Shaping a minibinder against an archaeal elongation factor Tu-type domain

The surface this binder covered was a patch of loops and short stretches of strand, where an exposed phenylalanine lay among charged and polar side chains. It belonged to an archaeal elongation factor Tu-type domain-containing protein, and the binder was a small, largely helical chain of 84 residues. Every structure and every change in binding described here was computed, and none was measured.

The target sequence was: MVYPGRLLYLKDHTFRAKGPAIVGMRVVAGRVHIGQRIMKLDGTPVGQIKSLRTRDSEDVKQGVEGDELAVAVRGPTVGRHIEELDEFYVDVPESHAKRLKNIELDSKEQEILDELIKLHRKENHFWGR

The starting binder was: MTFEEMMSDDFDFDNLTLEDVKKLSKEEKVKLFKKALKEKQIDGYIANIFKKALKGVDFEKLFSKKELTKIKNMFQFFGGYIGQ

The predicted pose of the binder on its target:
């Protein structure tokens, strides 16, 4: 199950600009997992999370609210597609969004899910129904 | 591989090895690391090369405050502090 998540690209945390991009992010709300896709807050696709690394230099599969992680992302180039202080949503797949309607989410997770539904419905009015 | 080749505008740091860097003078190692930082070509592999190659170097004398902030953030995720 892909859960909602919101990430902040931290200042002075640009390590690799592309191939993949490797940048420091904070999980502002919800959660993030390797293999998930992320998008900008306006719905623009960004790329796929390839790895997460903690401040203790440990590779982890998941990050939770409050974590600061080195995030490797396949797809974007820093300075072209993403910049410091950009924020991102975890792009929840439509089938998972449908199932999440039946699961109790915290208020921050619910806000992200509602926003994802609005964003996707700009292109597909019935998305997530 | 020569220092001049490593400092070229089109050098791909994915081709760098620890043995290439070990051959360099301390001054050359510092210049190359500054290039990698400026060009944003740092991953865990590259960070480890420079951690080993610059062991014992006084970073406060050789790097600006802005560079030191980036180095600190980098090594928090990729294997600890350089120069301690």
């Amino acid at each position: 199950m892909v859960y909602p998540g919101r990430l902040l690209y931290l200042k002075d945390h640009t390590f690799r600009a592309k191939g993949p991009a490797i940048v420091g992010m904070r999980v502002v709300a919800g959660r993030v997992h390797i293999g998930q896709r992320i998008m900008k807050l306006d719905g623009t696709p960004v790329g796929q999370i390839k790895s997460l690394r903690t401040r203790d230099s440990e590779d982890v599969k998941q990050g939770v609210e409050g974590d600061e992680l080195a995030v490797a992302v396949r797809g974007p180039t820093v300075g072209r597609h993403i910049e410091e202080l950009d924020e991102f949503y975890v792009d929840v797949p439509e089938s998972h969004a449908k199932r999440l309607k039946n699961i109790e989410l915290d208020s921050k997770e619910q806000e992200i899910l509602d926003e994802l539904i609005k964003l996707h419905r700009k292109e597909n009015h019935f998305w997530g129904r | 591989m020569t220092f001049e080749e490593m400092m070229s505008d089109d050098f791909d740091f994915d081709n760098l090895t620890l043995e290439d860097v070990k051959k360099l003078s301390k001054e050359e190692k510092v210049k190359l690391f500054k290039k990698a930082l400026k060009e944003k070509q740092i991953d865990g592999y590259i960070a480890n090369i420079f951690k080993k190659a610059l062991k014992g170097v006084d970073f406060e004398k050789l790097f600006s405050k802005k560079e030191l902030t980036k180095i600190k953030n980098m090594f928090q995720f990729f294997g600890g502090y350089i120069g301690q």

At the outset, the binder's fifth helix laid N73, M74, F77 and F78 against the target's F15. A binder loop hydrogen bonded through the backbones of K40 and I42 to target A17 and F15, while binder D14 and D43 formed salt bridges with target R16. Each variant was made from the parent sequence, meaning the best design up to that point, and compared with it.

I42V+Q76T+F77L+F78D was flagged for a large predicted loss of affinity, and no reliable bound structure emerged. In the parent, binder F77 had reached across target H13, F15, R53 to R55 and E68 to A70, with F78 beside it on F15 and R53. Exchanging those rings for a smaller leucine and a charged aspartate plausibly removed much of the nonpolar contact, though the four mutations could not be separated.

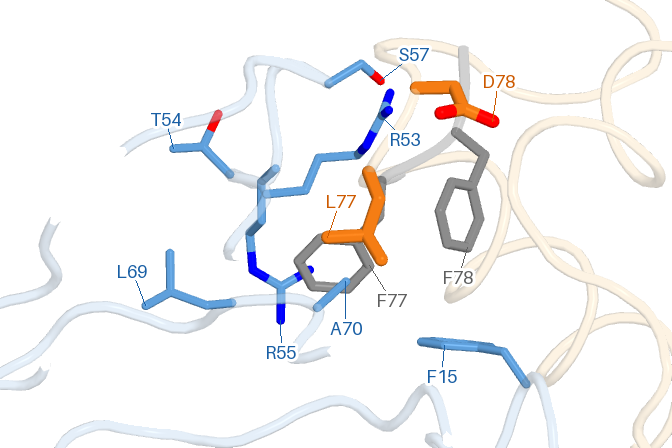
F77L and F78D are laid onto the earlier design's pose near target F15, R53 and A70, with old side chains gray, new ones orange and target residues blue. Dashes in these pictures mark polar contacts in a single prediction; the text goes by what most predictions agree on, which may be fewer bonds.

Under F78W, predicted binding was far worse, and the complex could not be modelled with confidence. Tryptophan kept the aromatic character of the helix residue that had rested on target F15 and R53, but added a second ring. The likely lesson was that shape mattered here as well as hydrophobicity.

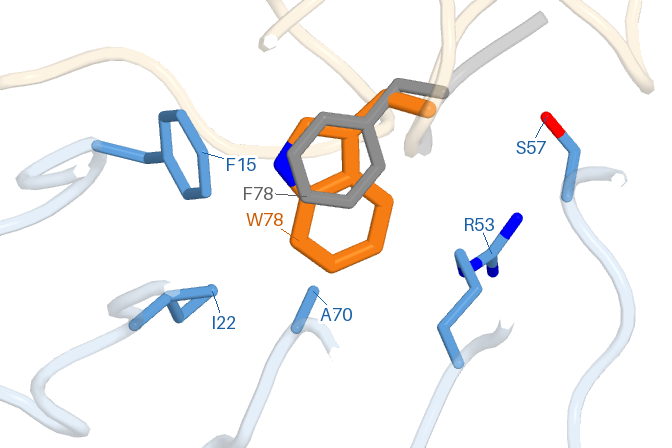
F78W is laid onto the earlier design's pose beside target F15, I22, R53 and A70.

In silico, F77W lowered affinity sharply, again leaving no dependable placement on the target. The original phenylalanine had nestled between the target's loops and its E68 to A70 strand, so a bulkier ring probably disturbed a close fit. The starting design remained the parent.

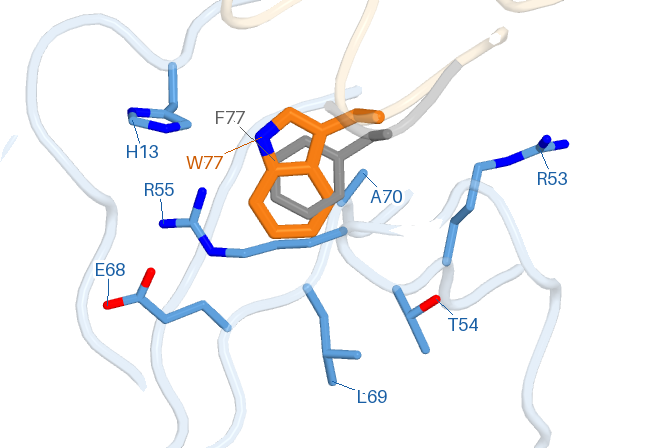
F77W is shown with target H13, R53, R55, L69 and A70.

The G44P+Q76E variant's predicted grip was tighter than before. Binder Q76 had hydrogen bonded to target R55; glutamate, similar in size but negatively charged, made a salt bridge there and added backbone hydrogen bonds with target S57. In the fourth helix, G44 had made no lasting contact, whereas proline grazed target I22 and R53 and may have stiffened the start of the helix. Either could have helped, and both were carried forward.

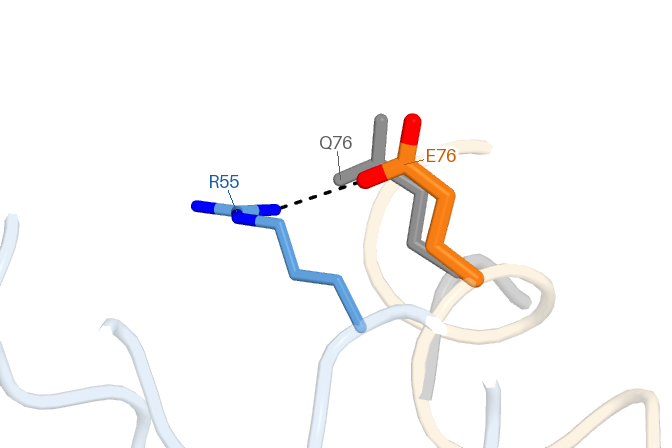
Q76E is shown beside target R55.

Carrying Y45N, the design was predicted to be a stronger binder than its parent. Neither tyrosine nor asparagine at this fourth-helix position touched the target consistently, so the contacts did not explain the gain. N45 joined the parent sequence.

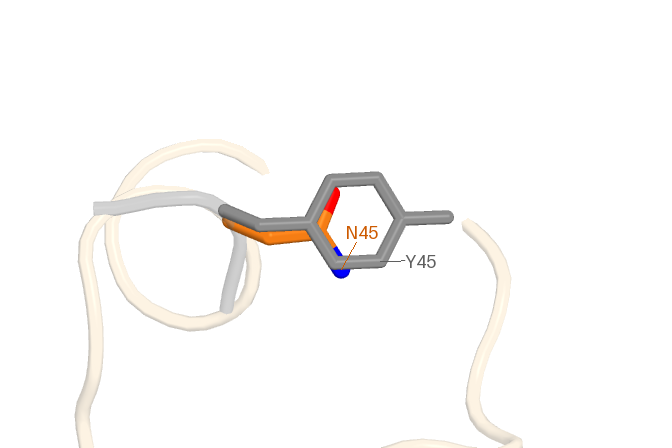
Y45N is shown, with no target residue close enough to be drawn.

The F33I variant showed essentially unchanged binding in the model. This third-helix position stayed off the interface with either hydrophobic side chain. A salt bridge appeared elsewhere, between binder K66 and target D12, but brought no clear benefit, and the mutation was not kept.

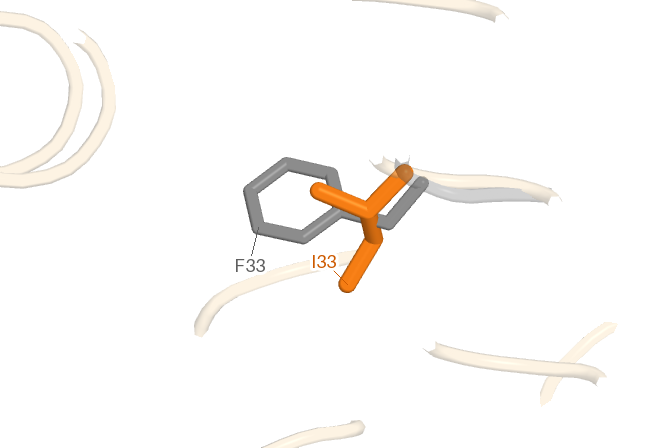
F33I is shown, with no target residue within drawing range.

T69R+F78W drew a prediction of much lower affinity. In the fifth helix, arginine kept threonine's contact with target D12 and added a salt bridge. However, F78 had by then settled against target F15, I22, R53 and A70, and tryptophan lost A70. Binder I42 also stopped packing against target F15, and E76 lost its backbone pairing with target S57. Given its earlier result alone, tryptophan was the likelier culprit.

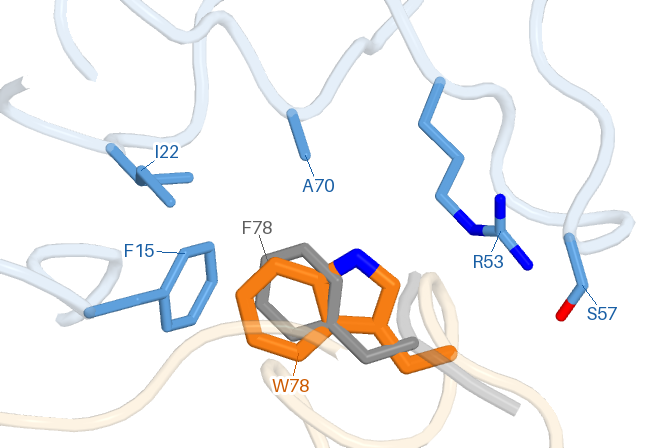
F78W is shown among target F15, I22, R53 and A70.

With K40A+I42S+P44G+F78Y, computed binding was worse. In the binder loop, both backbone links survived, but alanine lost contact with target T14 and serine traded packing on target F15 for a hydrogen bond to its backbone. Glycine gave up proline's light touch on the target, and tyrosine no longer reached target I22. Binder F77 also slipped off target H13, and E76 lost its backbone pairing with S57. Several small losses may have added up, and the parent stood.

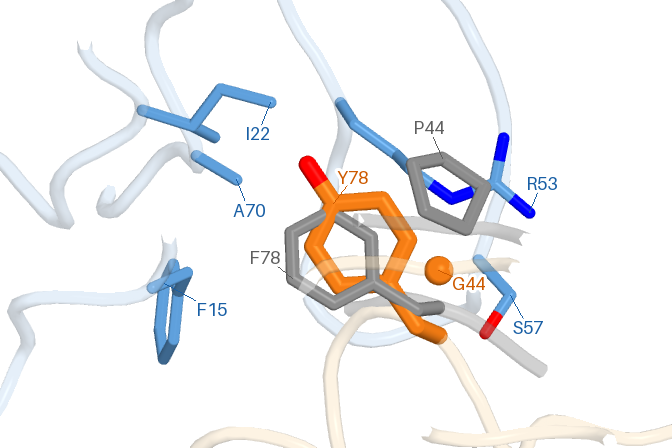
F78Y and P44G are shown with target F15, I22, R53 and A70.

I42Q+N45K+N73R+G79K was predicted to lower affinity drastically, and yielded no trustworthy complex. Binder N73 had fitted against target H13 and F15 while hydrogen bonding to the backbone of D12, a close arrangement that a long arginine might not reproduce. The variant also brought three new positive charges toward a surface bearing several arginines. Both were plausible causes, and neither was isolated.

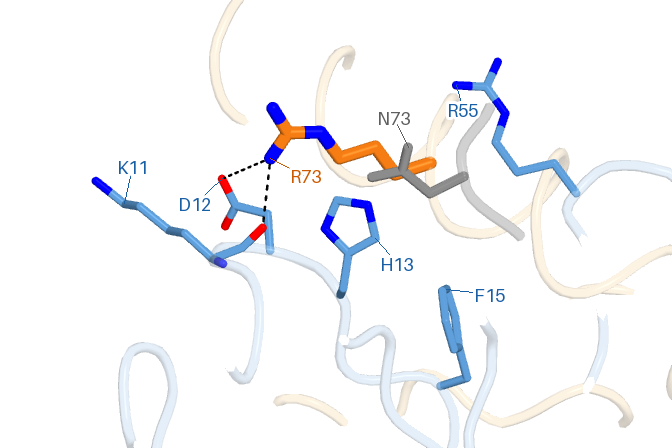
N73R is shown near target D12, H13, F15 and R55.

The F77Q variant's modelled hold was far looser, with no convincing bound arrangement. Glutamine offered a flexible, polar side chain where a flat ring had lain against target H13, F15, L69, A70 and their neighbours. Together with the tryptophan result, this suggested that the pocket needed both the nonpolar surface and the dimensions of phenylalanine.

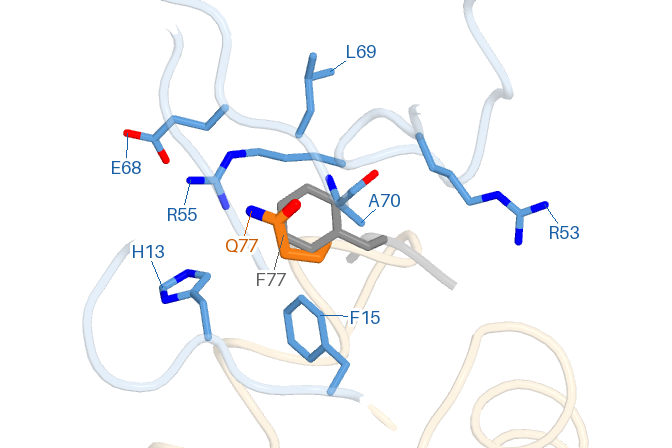
F77Q is shown amid target H13, F15, R55, L69 and A70.

With G80S, the binder was probably no different from its parent in predicted strength. This loop position, just beyond the fifth helix, kept its backbone hydrogen bond to target S57, and binder F78 gained one too. A backbone contact can survive a small added side chain, which may explain the tolerance. Glycine was retained.

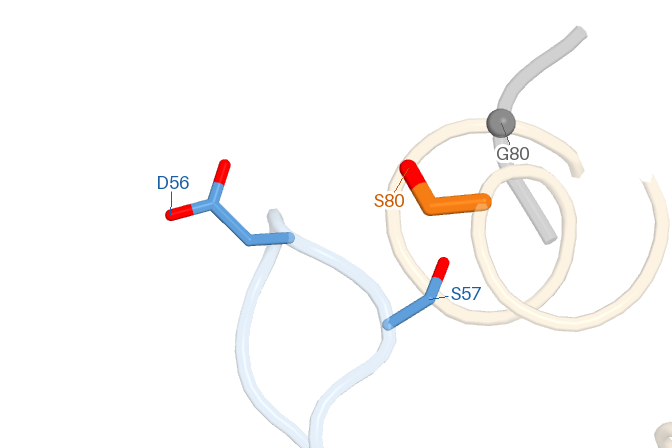
G80S is shown next to target D56 and S57.

The E76K+F78W variant showed poorer predicted binding. Reversing the charge at binder position 76 removed the salt bridge with target R55 and the bonds to S57, although lysine found new partners in target E68 and H13. Tryptophan this time touched the same target residues as phenylalanine had. The decline was milder than in the earlier F78W variants, so it could not be pinned on lysine, and neither mutation was adopted.

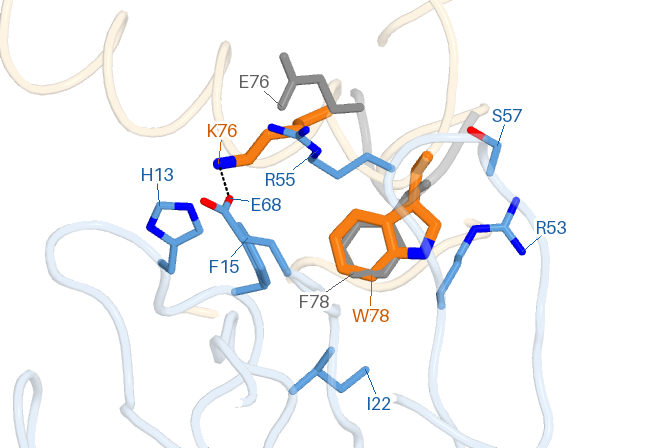
F78W and E76K are shown with target H13, F15, R55, S57 and E68.

For K40F+D43M+F77Y+F78I, the forecast was a large loss of affinity, and the binder could not be placed reliably. Methionine removed the charge that had paired binder D43 with target R16, and phenylalanine replaced the lysine lying on target T14 and A17. Meanwhile one helix ring gained a hydroxyl and the other became a branched aliphatic group. Disturbing the loop and helix contacts together may have been too much.

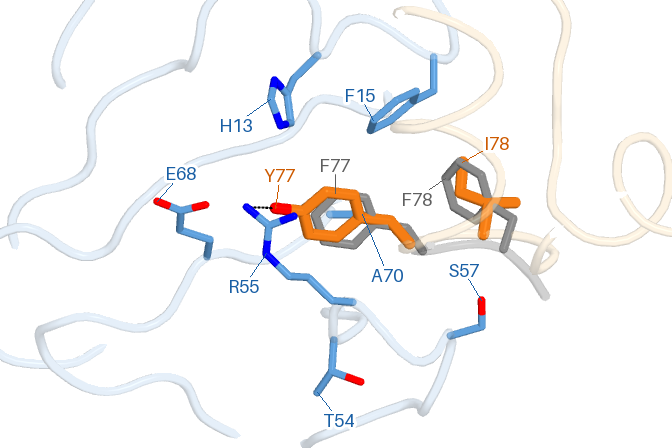
F77Y and F78I are shown near target H13, F15, R55 and A70.

Under D43E+K70I+F75I+F78Y, predicted binding was about the same. Glutamate lay against target R16 without aspartate's salt bridge, while I70 reached target F15 where lysine had only brushed D12. Position 75 stayed marginal. Tyrosine kept target F15 and I22, lost A70, and exchanged packing on R53 for a backbone hydrogen bond. Gains and losses may have cancelled, so tyrosine at 78 was tolerable in this company, but the parent was unchanged.

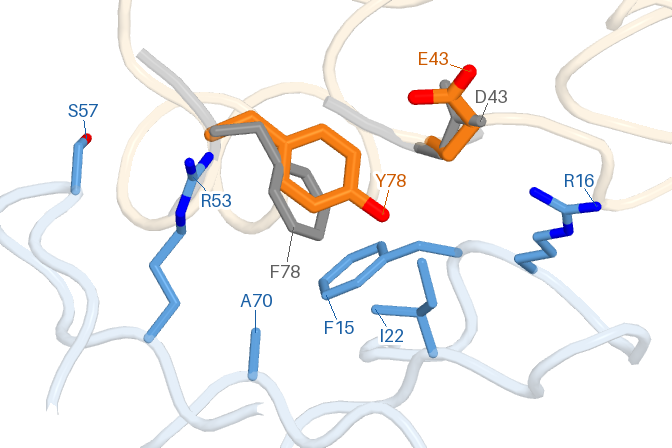
F78Y and D43E are shown with target F15, R16, I22 and R53.

In the calculation, D14E+D43E+E76Y+G80E cut affinity steeply. Binder E14 preserved the salt bridge to target R16, but E43 only skimmed that residue. Tyrosine at 76 rested on target R55 with no charge to pair with it, and both it and E80 lost their backbone bonds to target S57. Since D43E had already appeared in a neutral variant, the losses around R55 and S57 seemed the better explanation.

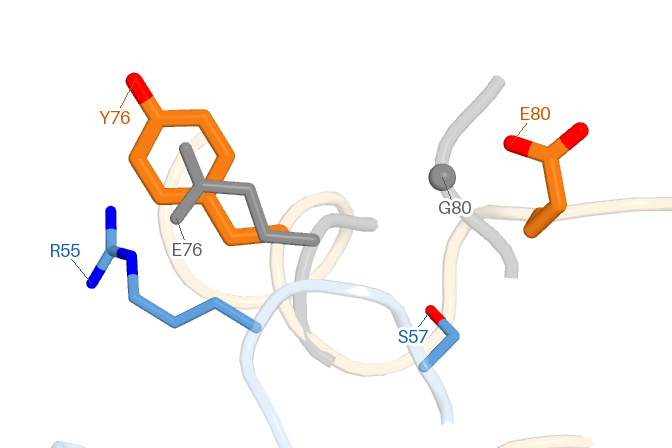
E76Y and G80E are shown beside target R55 and S57.

The E76Q+F77W variant's grip was computed to be far looser than the parent's. Returning to glutamine gave up the salt bridge with target R55 and the backbone pairing with S57. Tryptophan touched much the same pocket as phenylalanine, but along the helix, binder T69, N73 and M74 lost their packing on target D12, H13 and F15, respectively. The larger ring may have propped the helix away from the surface.

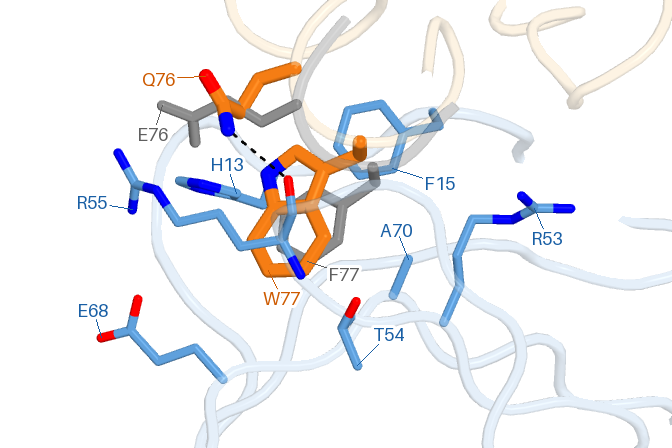
F77W and E76Q are shown among target H13, F15, R55 and A70.

Carrying K29R+K40R+I42S+K70R, the design was expected to bind more weakly. Position 29 remained off the interface, and R70 gained a salt bridge with target D12. In the loop, however, R40 lost its packing and backbone bond with target A17, and S42 lost its packing on target F15. Binder E76 also lost its backbone pairing with target S57. New contacts from binder D43 apparently did not compensate, and the parent stayed.

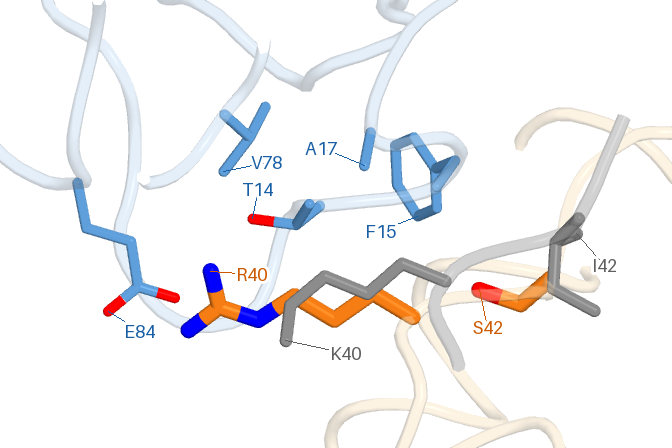
K40R and I42S are shown near target T14, F15 and A17.

The F33I+I46T+K51Y+K70R variant showed better predicted binding. Of the four positions, only 70 touched the target, with arginine lying against D12 where lysine had hardly reached. Elsewhere, binder K66 formed a salt bridge with target D12, P44 settled on I22 and Y81 on R53, while I42 lost its packing on F15, F78 left I22 and E76 lost one bond to S57. F33I had been neutral alone and K70R had appeared in a weaker variant, so no single mutation could take the credit. All four were kept.

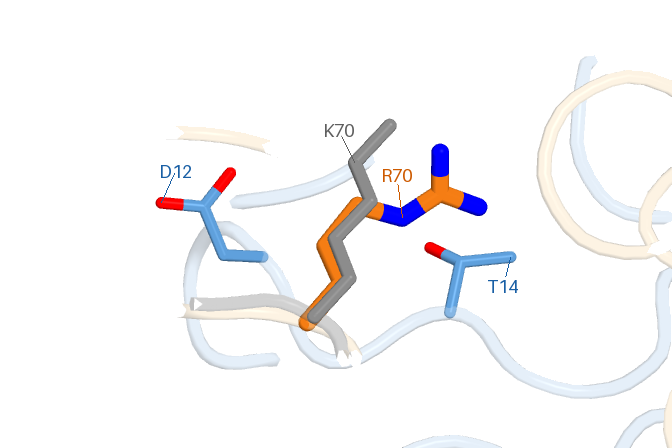
K70R is shown beside target D12 and T14.

That variant was the best overall. It differed from the start by F33I+G44P+Y45N+I46T+K51Y+K70R+Q76E, and was predicted to bind far better, with a confidently modelled interface.

Its sequence was: MTFEEMMSDDFDFDNLTLEDVKKLSKEEKVKLIKKALKEKQIDPNTANIFYKALKGVDFEKLFSKKELTRIKNMFEFFGGYIGQ

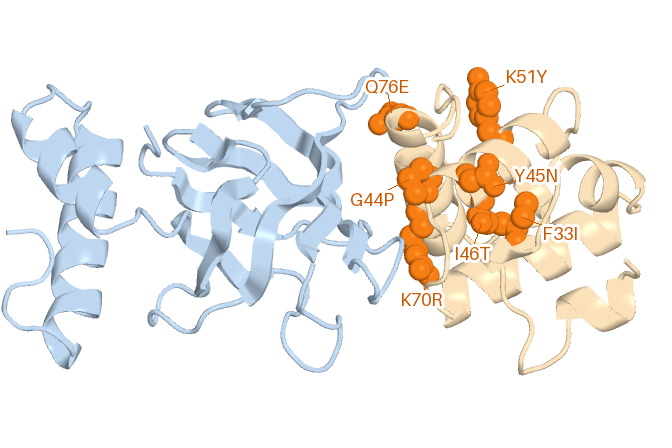
The whole final complex is shown with the target pale blue, the binder pale orange and side chains that differ from the start as orange spheres.

So what did this target want? Above all, the predictions favored phenylalanine at binder position 77, in the pocket bounded by target H13, F15, R55 and E68 to A70, with a second phenylalanine at 78 against F15, R53 and A70. Every variant that replaced F77 fared far worse. At 78, tyrosine was tolerated in one combination, whereas tryptophan always came with a predicted loss.

Around that core, the favored designs matched the target's charges, with glutamate at binder 76 facing R55, aspartates at 14 and 43 facing R16, and basic side chains at 66 and 70 near D12. They kept N73 and M74 against target F15, proline at 44 by target I22, and the backbone bonds from binder 40 and 42 to target A17 and F15. They also kept asparagine at 45, away from the interface, and a small residue at 80 beside target S57. The predictions argued against resizing the two rings, removing the negative charge at 76, or accepting a new salt bridge at the cost of established packing and backbone hydrogen bonds.